# Tuning an antibody against a Lumosvirus minor tail protein

The target is a minor tail protein from Lumosvirus, or possibly one domain of it, and the binder is an antibody Fv.

Target sequence: MPTIAVYAMDTEGQQQQGSVTVPDEADVQAAALALRDELISRGYFCSPQYIIRDSVESPLTVGEASFTMTTEAYRVAEIPAELL

Starting design: VH: QVQLQQSDAELVKPGASVKISCKASGYTFTNHYMHWAKQKPEQGLEWIGYIKISNGNTKYNEKFKGKATLTADKSSSTAYMQLNSLTSEDSAVYFCKRGLIDHWGQGTTLTVSS VL: DIQMTQSPASLSVSVGETVTITCRASENVFSFVAWYQQKQGKSPQLLVYASDNLEDGVPSRFSGSGSGTQYSLKINSLQSEDFGSYYCQHLFNGPHTFGGGTRLEIK

A model of the two together, with the target as the first chain:
């Protein structure tokens, strides 16, 4: 389940981050836009970019034993200008 | 309507301390942060830090920790920056500014001369 | 600390020309960049915030753009009152560092 983070700033220069976890990749843009709209309604300026954090599981074999290695991947995405 | 009036220029000797004032008017002083910046002649600007007026919390650029101390007096609507152990490297114009993207004071020139 | 590399350091141009000043951030600052104008002997004045938002009262010949690590201030049809120094500042993580500045002079 990916986690979305939107960065925001107020007129005082305080940074804020809104985040939400969504069921799957298909929901990330809509969630980012909704979170951005909420932060804007609270008086923040928001970046058009947002962070997507995913957990990636990989098999790991040591001798005859099998394990699952979990790593986190971060990528930057951008809300299309026409949706802003 | 918003005004930030800074104290007058200072001429001081090395090793001294100075306290620069920034008196605010035209808004609710406690609702805002006060930021400070340094500008040397023919050089760029440096962000020093801020003070959150409502609770006195501060944040400093690491370069200015131990050099600068930010305070505020809510009753007089005045923010202060104290600079300690002055050297010629501290000679500059210092600005206060309300919030991050808002009004600047007129600047206070500090000259440290032996 | 995030560094802001501003260019050019100085520029000599004529009234009516179009100029572009750039700032490169050492890492993504998520469009939290402000641009200031400073006349000699005066305090800086905000022109643009959050990369591309024009401050109220600033002439429309000024515009900001950029995202990620690359940001620009553009001045179309330069006027005599536009000469002075220009600075970018990032407003993201860490100390809010400024670019080195651009002195815009009459040719």
């Amino acid at each position: 389940m990916p986690t979305i983070a939107v960065y925001a700033m107020d007129t005082e220069g305080q940074q804020q981050q809104g985040s939400v976890t969504v069921p799957d990749e298909a929901d990330v843009q809509a969630a980012a836009l909704a979170l951005r709209d909420e932060l804007i309604s609270r008086g923040y300026f928001c970046s058009p970019q947002y962070i997507i954090r995913d957990s990636v599981e990989s098999p790991l074999t040591v001798g005859e034993a099998s394990f699952t290695m979990t790593t986190e991947a971060y990528r930057v995405a951008e809300i299309p200008a026409e949706l802003l | 309507q918003v005004q930030l009036q800074q104290s007058d220029a200072e001429l001081v000797k090395p090793g001294a301390s100075v306290k620069i004032s920034c008196k605010a008017s035209g808004y609710t002083f406690t609702n805002h942060y006060m930021h400070w910046a340094k500008q040397k002649p023919e050089q760029g600007l440096e962000w020093i830090g801020y003070i959150k007026i409502s609770n006195g919390n501060t944040k400093y650029n690491e370069k200015f920790k131990g050099k600068a101390t930010l305070t505020a007096d809510k009753s007089s609507s005045t923010a202060y920056m104290q600079l300690n152990s002055l050297t010629s490297e501290d000679s500059a114009v210092y600005f206060c500014k309300r919030g991050l993207i808002d009004h600047w004071g007129q600047g206070t020139t500090l000259t440290v001369s032996s | 600390d995030i560094q802001m590399t501003q260019s050019p350091a100085s520029l000599s141009v004529s009234v009516g020309e179009t100029v572009t000043i750039t700032c490169r951030a050492s890492e993504n600052v998520f469009s939290f960049v402000a641009w200031y104008q400073q006349k000699q002997g005066k305090s800086p004045q905000l022109l643009v915030y959050a990369s591309d938002n024009l401050e109220d009262g600033v002439p429309s010949r000024f515009s900001g753009s950029g995202s990620g690590t690359q940001y620009s201030l553009k001045i179309n049809s330069l006027q005599s009152e536009d000469f002075g120094s220009y600075y970018c500042q990032h407003l993201f993580n860490g100390p809010h560092t400024f670019g080195g500045g651009t002195r815009l002079e009459i040719k």

The site spans the target's strand from Tyr7 to Asp10, a turn at Thr11 and Glu12, and the returning strand from Gly13 to Gln15. Alongside lie Phe45 to Gln49, Ile51, Val76 and Glu78.

Antibody residues are marked VH or VL and numbered sequentially along each chain; unmarked residues belong to the target. Each round is compared with the working design, the best so far. All structures and outcomes here are model predictions rather than measurements.

## The Glu12 turn and the neighboring strands

Round 1 combines VH p.Tyr33Phe and VH p.Gly99Trp, and is predicted to weaken binding greatly. The model cannot place the variant reliably. In the starting design, VH Tyr33 rests against Glu12 and hydrogen-bonds to Gln14, a bond phenylalanine has no hydroxyl to make. VH Gly99 only grazes Thr11 and Glu12, but tryptophan may not fit there. Either substitution could be responsible.

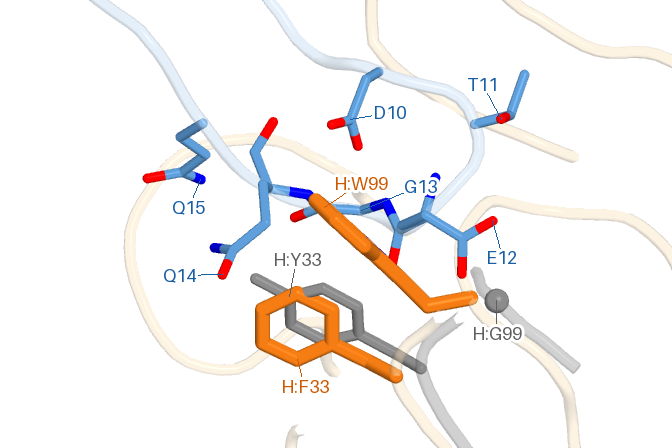
VH p.Tyr33Phe and VH p.Gly99Trp laid onto the earlier pose near Thr11, Glu12 and Gln14, with old side chains gray, new ones orange and target residues blue. Each close-up shows one of several predicted models, with close polar atoms joined by dashes; the text goes by what most predictions agree on, which may be fewer bonds.

Round 2, VH p.Gly99His with VL p.Ser31Arg, ranks far lower, again without a dependable pose. Histidine puts another ring beside the turn, while a long, charged arginine replaces the small serine lying against Pro48. Crowding is plausible at both places.

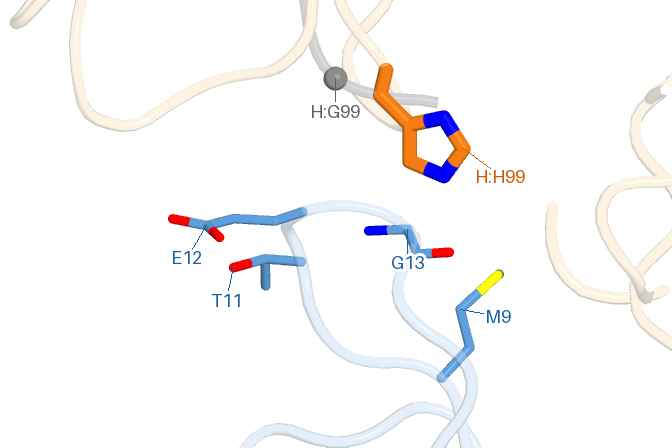
VH p.Gly99His beside Met9, Thr11, Glu12 and Gly13.

Round 3 brings VL p.Phe32Leu and VL p.Tyr49Ser, for a large predicted loss and an uncertain pose. VL Phe32 normally covers Tyr7, Ala8, Met9, Cys46 and Ser47, and the framework residue VL Tyr49 leans on Phe45. Removing both rings probably gives up much of the nonpolar contact.

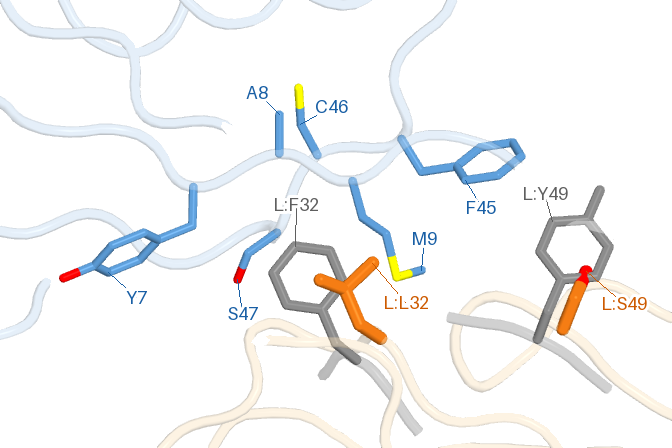
VL p.Phe32Leu and VL p.Tyr49Ser laid onto the earlier pose near Tyr7, Met9 and Phe45.

In round 4, VL p.Tyr49Leu and VL p.Asn93Tyr leave predicted binding about the same. Leucine keeps the Phe45 contact, suggesting that a ring is optional there. VL Tyr93 settles against Tyr7 and Gln15, where asparagine only brushed Gln15, but VH His35 loses its hydrogen bond to the Glu12 backbone. These changes may offset each other, and the starting design stays in place.

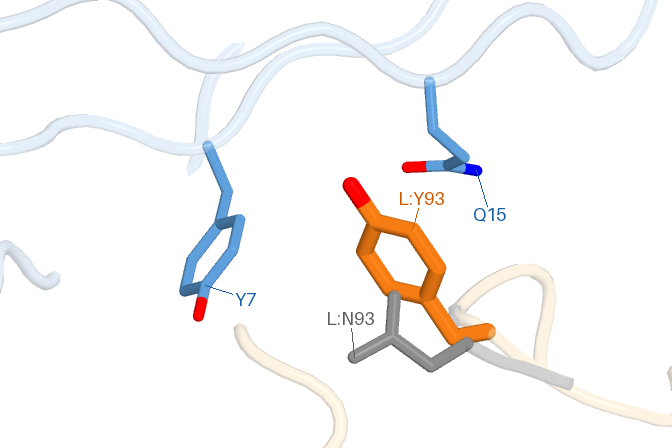
VL p.Asn93Tyr next to Tyr7 and Gln15.

## The VL loops around Tyr7 and Met9

With VL p.Phe30Pro and VL p.Ser31Thr, round 5 is predicted to bind much more weakly, and its placement is unresolved. VL Phe30 spreads across Tyr7, Ser47, Gln49, Ile51 and Val76, with a backbone hydrogen bond to Ser47. Proline lacks that reach and constrains the backbone. Threonine's extra methyl near Pro48 looks milder, though its effect is not isolated.

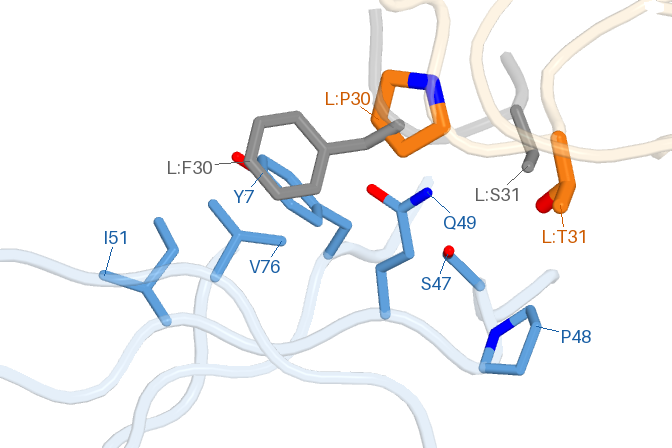
VL p.Phe30Pro and VL p.Ser31Thr by Tyr7, Ser47, Pro48 and Ile51.

Round 6 pairs VL p.Asn28Ser with VL p.Phe92Leu and ranks far lower, with no trustworthy pose. Serine may be too short to keep VL Asn28's hydrogen bond to Gln49. VL Phe92 lies against Tyr7 and bonds to Gln15 through its backbone; leucine could retain the bond but offers Tyr7 no flat face.

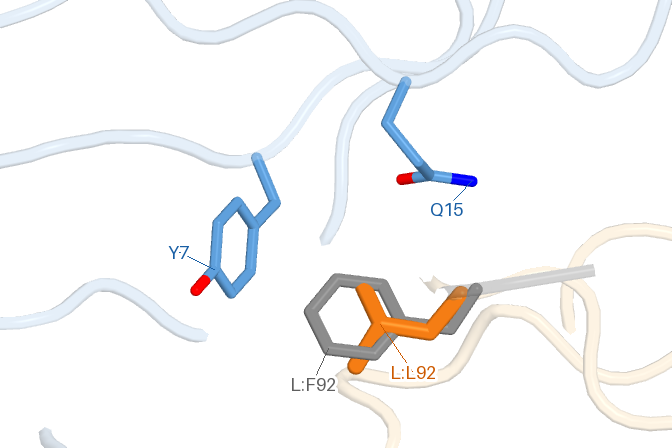
VL p.Phe92Leu with Tyr7 and Gln15.

Round 7 introduces VH p.Asn31Asp and VL p.Leu91Gln, and the pair is predicted to strengthen binding. VH Asp31 stays as marginal to Glu12 as asparagine was. VL Gln91 keeps leucine's contact with Met9 but loses the backbone hydrogen bond to Gln15, while VH Leu100 gains contact with Glu12. This trade does not clearly explain the gain. Both substitutions enter the working design.

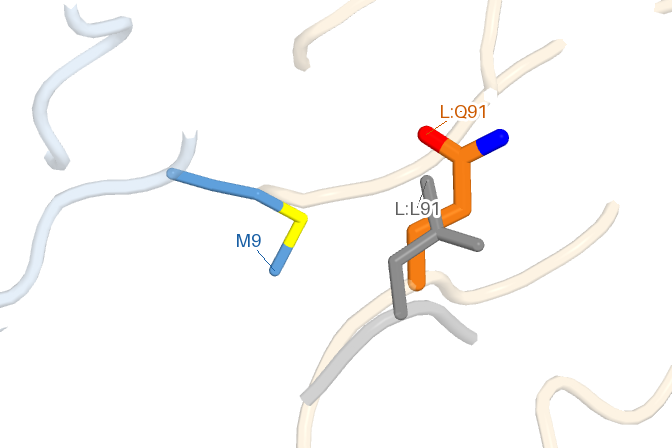
VL p.Leu91Gln against Met9.

## The aromatic residues of CDR-H1 and CDR-L1

Round 8 tries VH p.Tyr33Lys and VL p.Phe30Asn, a large predicted loss with no settled pose. Lysine might seem a natural partner for acidic Glu12, but it removes the ring resting there. Asparagine is small and polar, probably a poor substitute for phenylalanine against Ile51 and Val76.

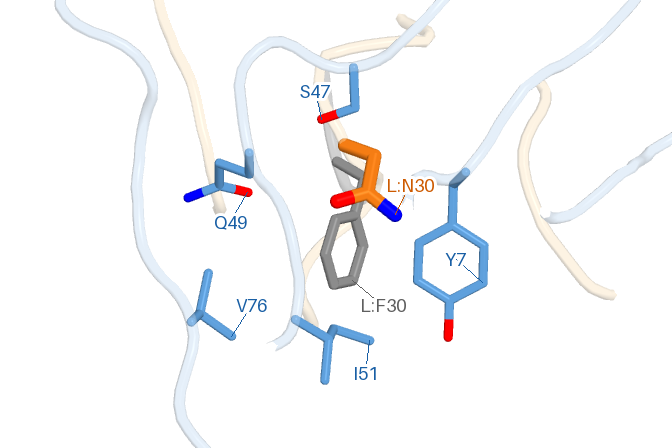
VL p.Phe30Asn laid onto the earlier pose near Tyr7, Ile51 and Val76.

VH p.His32Tyr and VL p.Phe32Met, in round 9, are predicted to weaken binding sharply. The pose is again uncertain. VH His32 touches and hydrogen-bonds to Glu12, and the longer tyrosine would shift that geometry. Methionine is nonpolar but flexible, and may not replace the ring of VL Phe32, which in this working design also reaches Phe45.

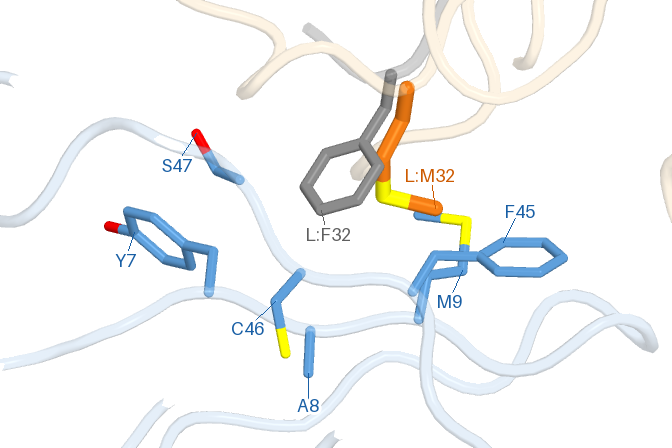
VL p.Phe32Met laid onto the earlier pose near Tyr7, Met9, Phe45 and Cys46.

## The periphery and the Met9 patch

Round 10 makes VH p.Lys52Ile and VH p.Asp102Gly, and is predicted to bind more tightly. Neither position holds a steady target contact before or after, so contacts do not explain the result. Removing the charges or altering CDR-H3 flexibility might help indirectly. Both substitutions are carried into the working design.

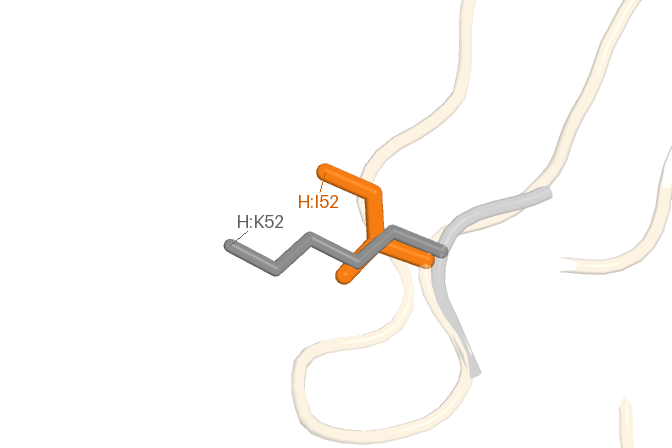
VH p.Lys52Ile, with no target residue near enough to draw.

Round 11 joins VL p.Phe32Leu to VL p.Gln91His and ranks far lower, with the model unsure of the pose. Both original residues touch Met9, and histidine is stiffer than the glutamine it replaces. Every variant so far lacking VL Phe32 has fared poorly, which suggests its ring matters, although each carries a second substitution.

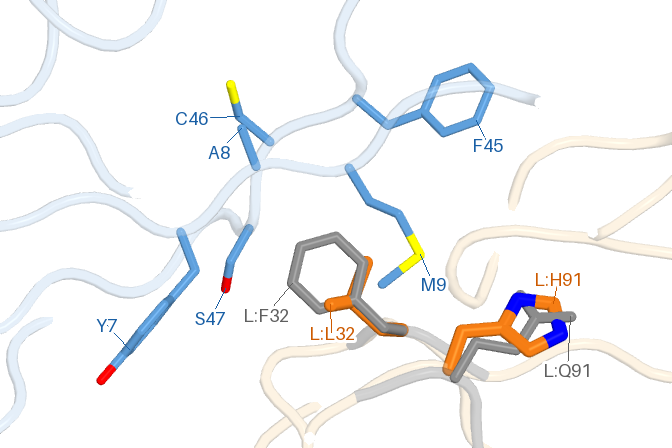
VL p.Phe32Leu and VL p.Gln91His laid onto the earlier pose near Tyr7, Met9 and Ser47.

## CDR-H3, the turn and Phe45

Round 12, VH p.Ile101Arg with VL p.Tyr49Asp, gives a predicted loss. VH Ile101 touches Thr11 and Phe45 and shares a backbone hydrogen bond with Thr11; arginine keeps only Phe45. VL Asp49 lets go of Phe45, and the working design's hydrogen bond from VL Ser67 to Glu78 disappears. New contacts form (VH Tyr33 with Gln14, VH Leu100 with Thr11, VL Phe92 with Gln15) but apparently do not compensate. Charged groups seem ill suited to this nonpolar patch.

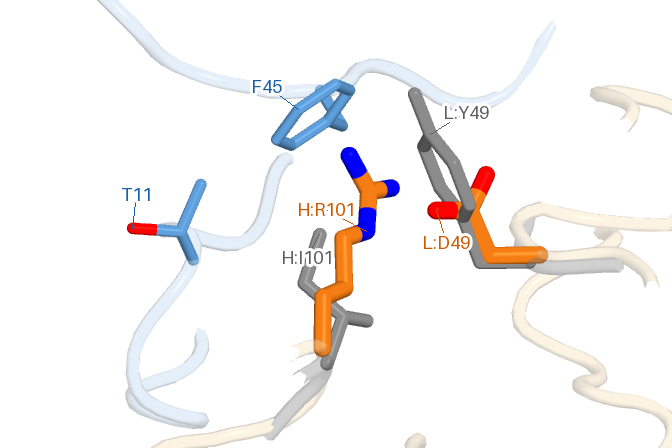
VH p.Ile101Arg and VL p.Tyr49Asp by Thr11 and Phe45.

In round 13, VH p.Tyr50Thr and VH p.Gly99Leu are predicted to bind far more weakly, and no reliable pose emerges. VH Tyr50 only skims Gly13, though it may support nearby loops. Tryptophan, histidine and leucine at VH 99 have all accompanied large predicted losses, hinting that there is little room beside the turn.

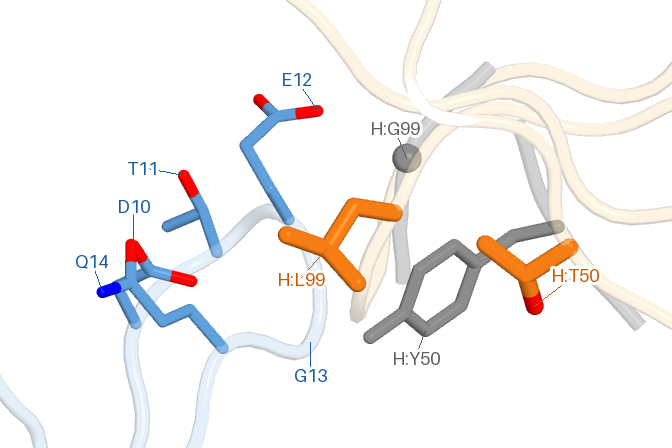
VH p.Gly99Leu and VH p.Tyr50Thr laid onto the earlier pose near Thr11, Glu12 and Gly13.

Round 14 combines VH p.Tyr33Asn and VH p.Leu100Tyr, and ranks lower. VH Asn33 keeps tyrosine's contacts with Glu12 and adds a hydrogen bond to its backbone. VH Tyr100 retains leucine's contacts with Met9, Glu12 and Gly13 and the backbone bond to Thr11, and now also presses against Thr11. The contacts leave this loss unexplained: more of them need not mean a better fit.

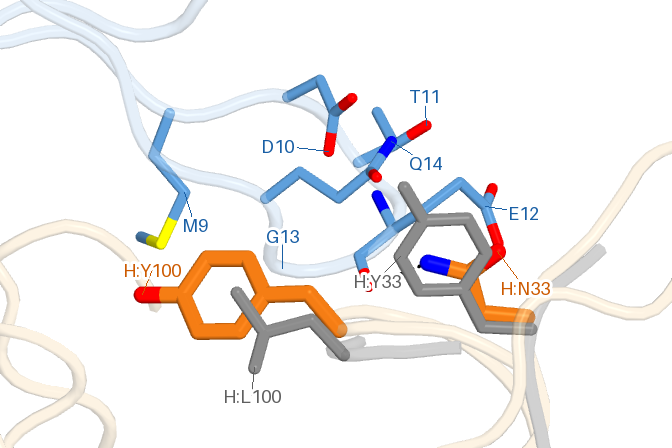
VH p.Leu100Tyr and VH p.Tyr33Asn along Met9 to Gln14.

Round 15, VL p.Tyr49Leu with VL p.Asn93Gln, ranks about level with the working design. Leucine again holds Phe45, and VL Gln93 swaps a glancing contact with Gln15 for one with Tyr7. VH Tyr33 gains contact with Gln14, VH Leu100 with Thr11 and VL Asn53 with Phe45, without a clear benefit. Neither substitution is kept.

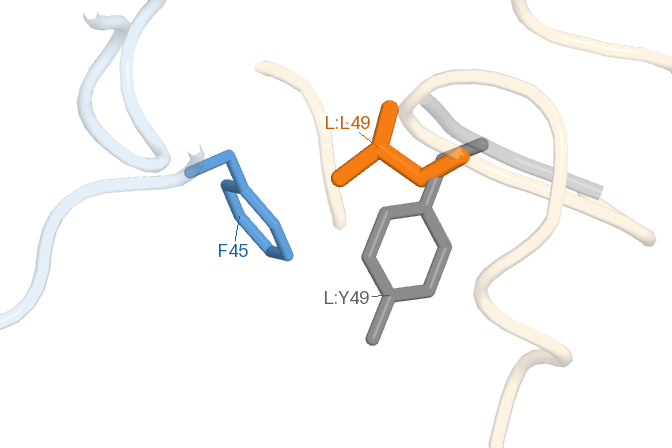
VL p.Tyr49Leu against Phe45.

## The whole interface

The best design is the one from round 10, carrying VH p.Asn31Asp, VH p.Lys52Ile, VH p.Asp102Gly and VL p.Leu91Gln. It is predicted to bind much more tightly than the starting design, with moderate confidence in the modelled interface.

Final design: VH: QVQLQQSDAELVKPGASVKISCKASGYTFTDHYMHWAKQKPEQGLEWIGYIIISNGNTKYNEKFKGKATLTADKSSSTAYMQLNSLTSEDSAVYFCKRGLIGHWGQGTTLTVSS VL: DIQMTQSPASLSVSVGETVTITCRASENVFSFVAWYQQKQGKSPQLLVYASDNLEDGVPSRFSGSGSGTQYSLKINSLQSEDFGSYYCQHQFNGPHTFGGGTRLEIK

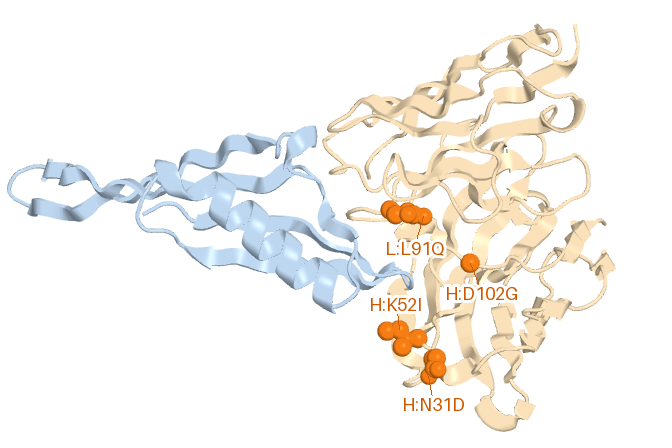
The final complex, with the target pale blue, the binder pale orange and side chains that differ from the start as orange spheres.

Because substitutions came in pairs, preferences at single positions are inferences. On the strands, the predictions favor aromatic rings: VL Phe30 over Tyr7, Ile51 and Val76, VL Phe32 over Tyr7 to Met9, and VL Phe92 against Tyr7. Phe45 appears to want nonpolar partners, with isoleucine at VH 101 and tyrosine or leucine at VL 49. Small VL Ser31 sits against Pro48, while VL Asn28 and VL Ser67 supply hydrogen bonds to Gln49 and Glu78.

At the turn, the predictions favor VH His32, VH Tyr33 and VH His35 hydrogen-bonding to Glu12, the backbones of VH Leu100 and VH Ile101 bonding to Thr11, and glycine at VH 99. They argue against bulk at that glycine, charges beside Phe45 and replacing the VL phenylalanines. The predicted gains come from leaving this core intact while placing glutamine at VL 91 beside Met9 and changing VH residues that have little or no contact with the target.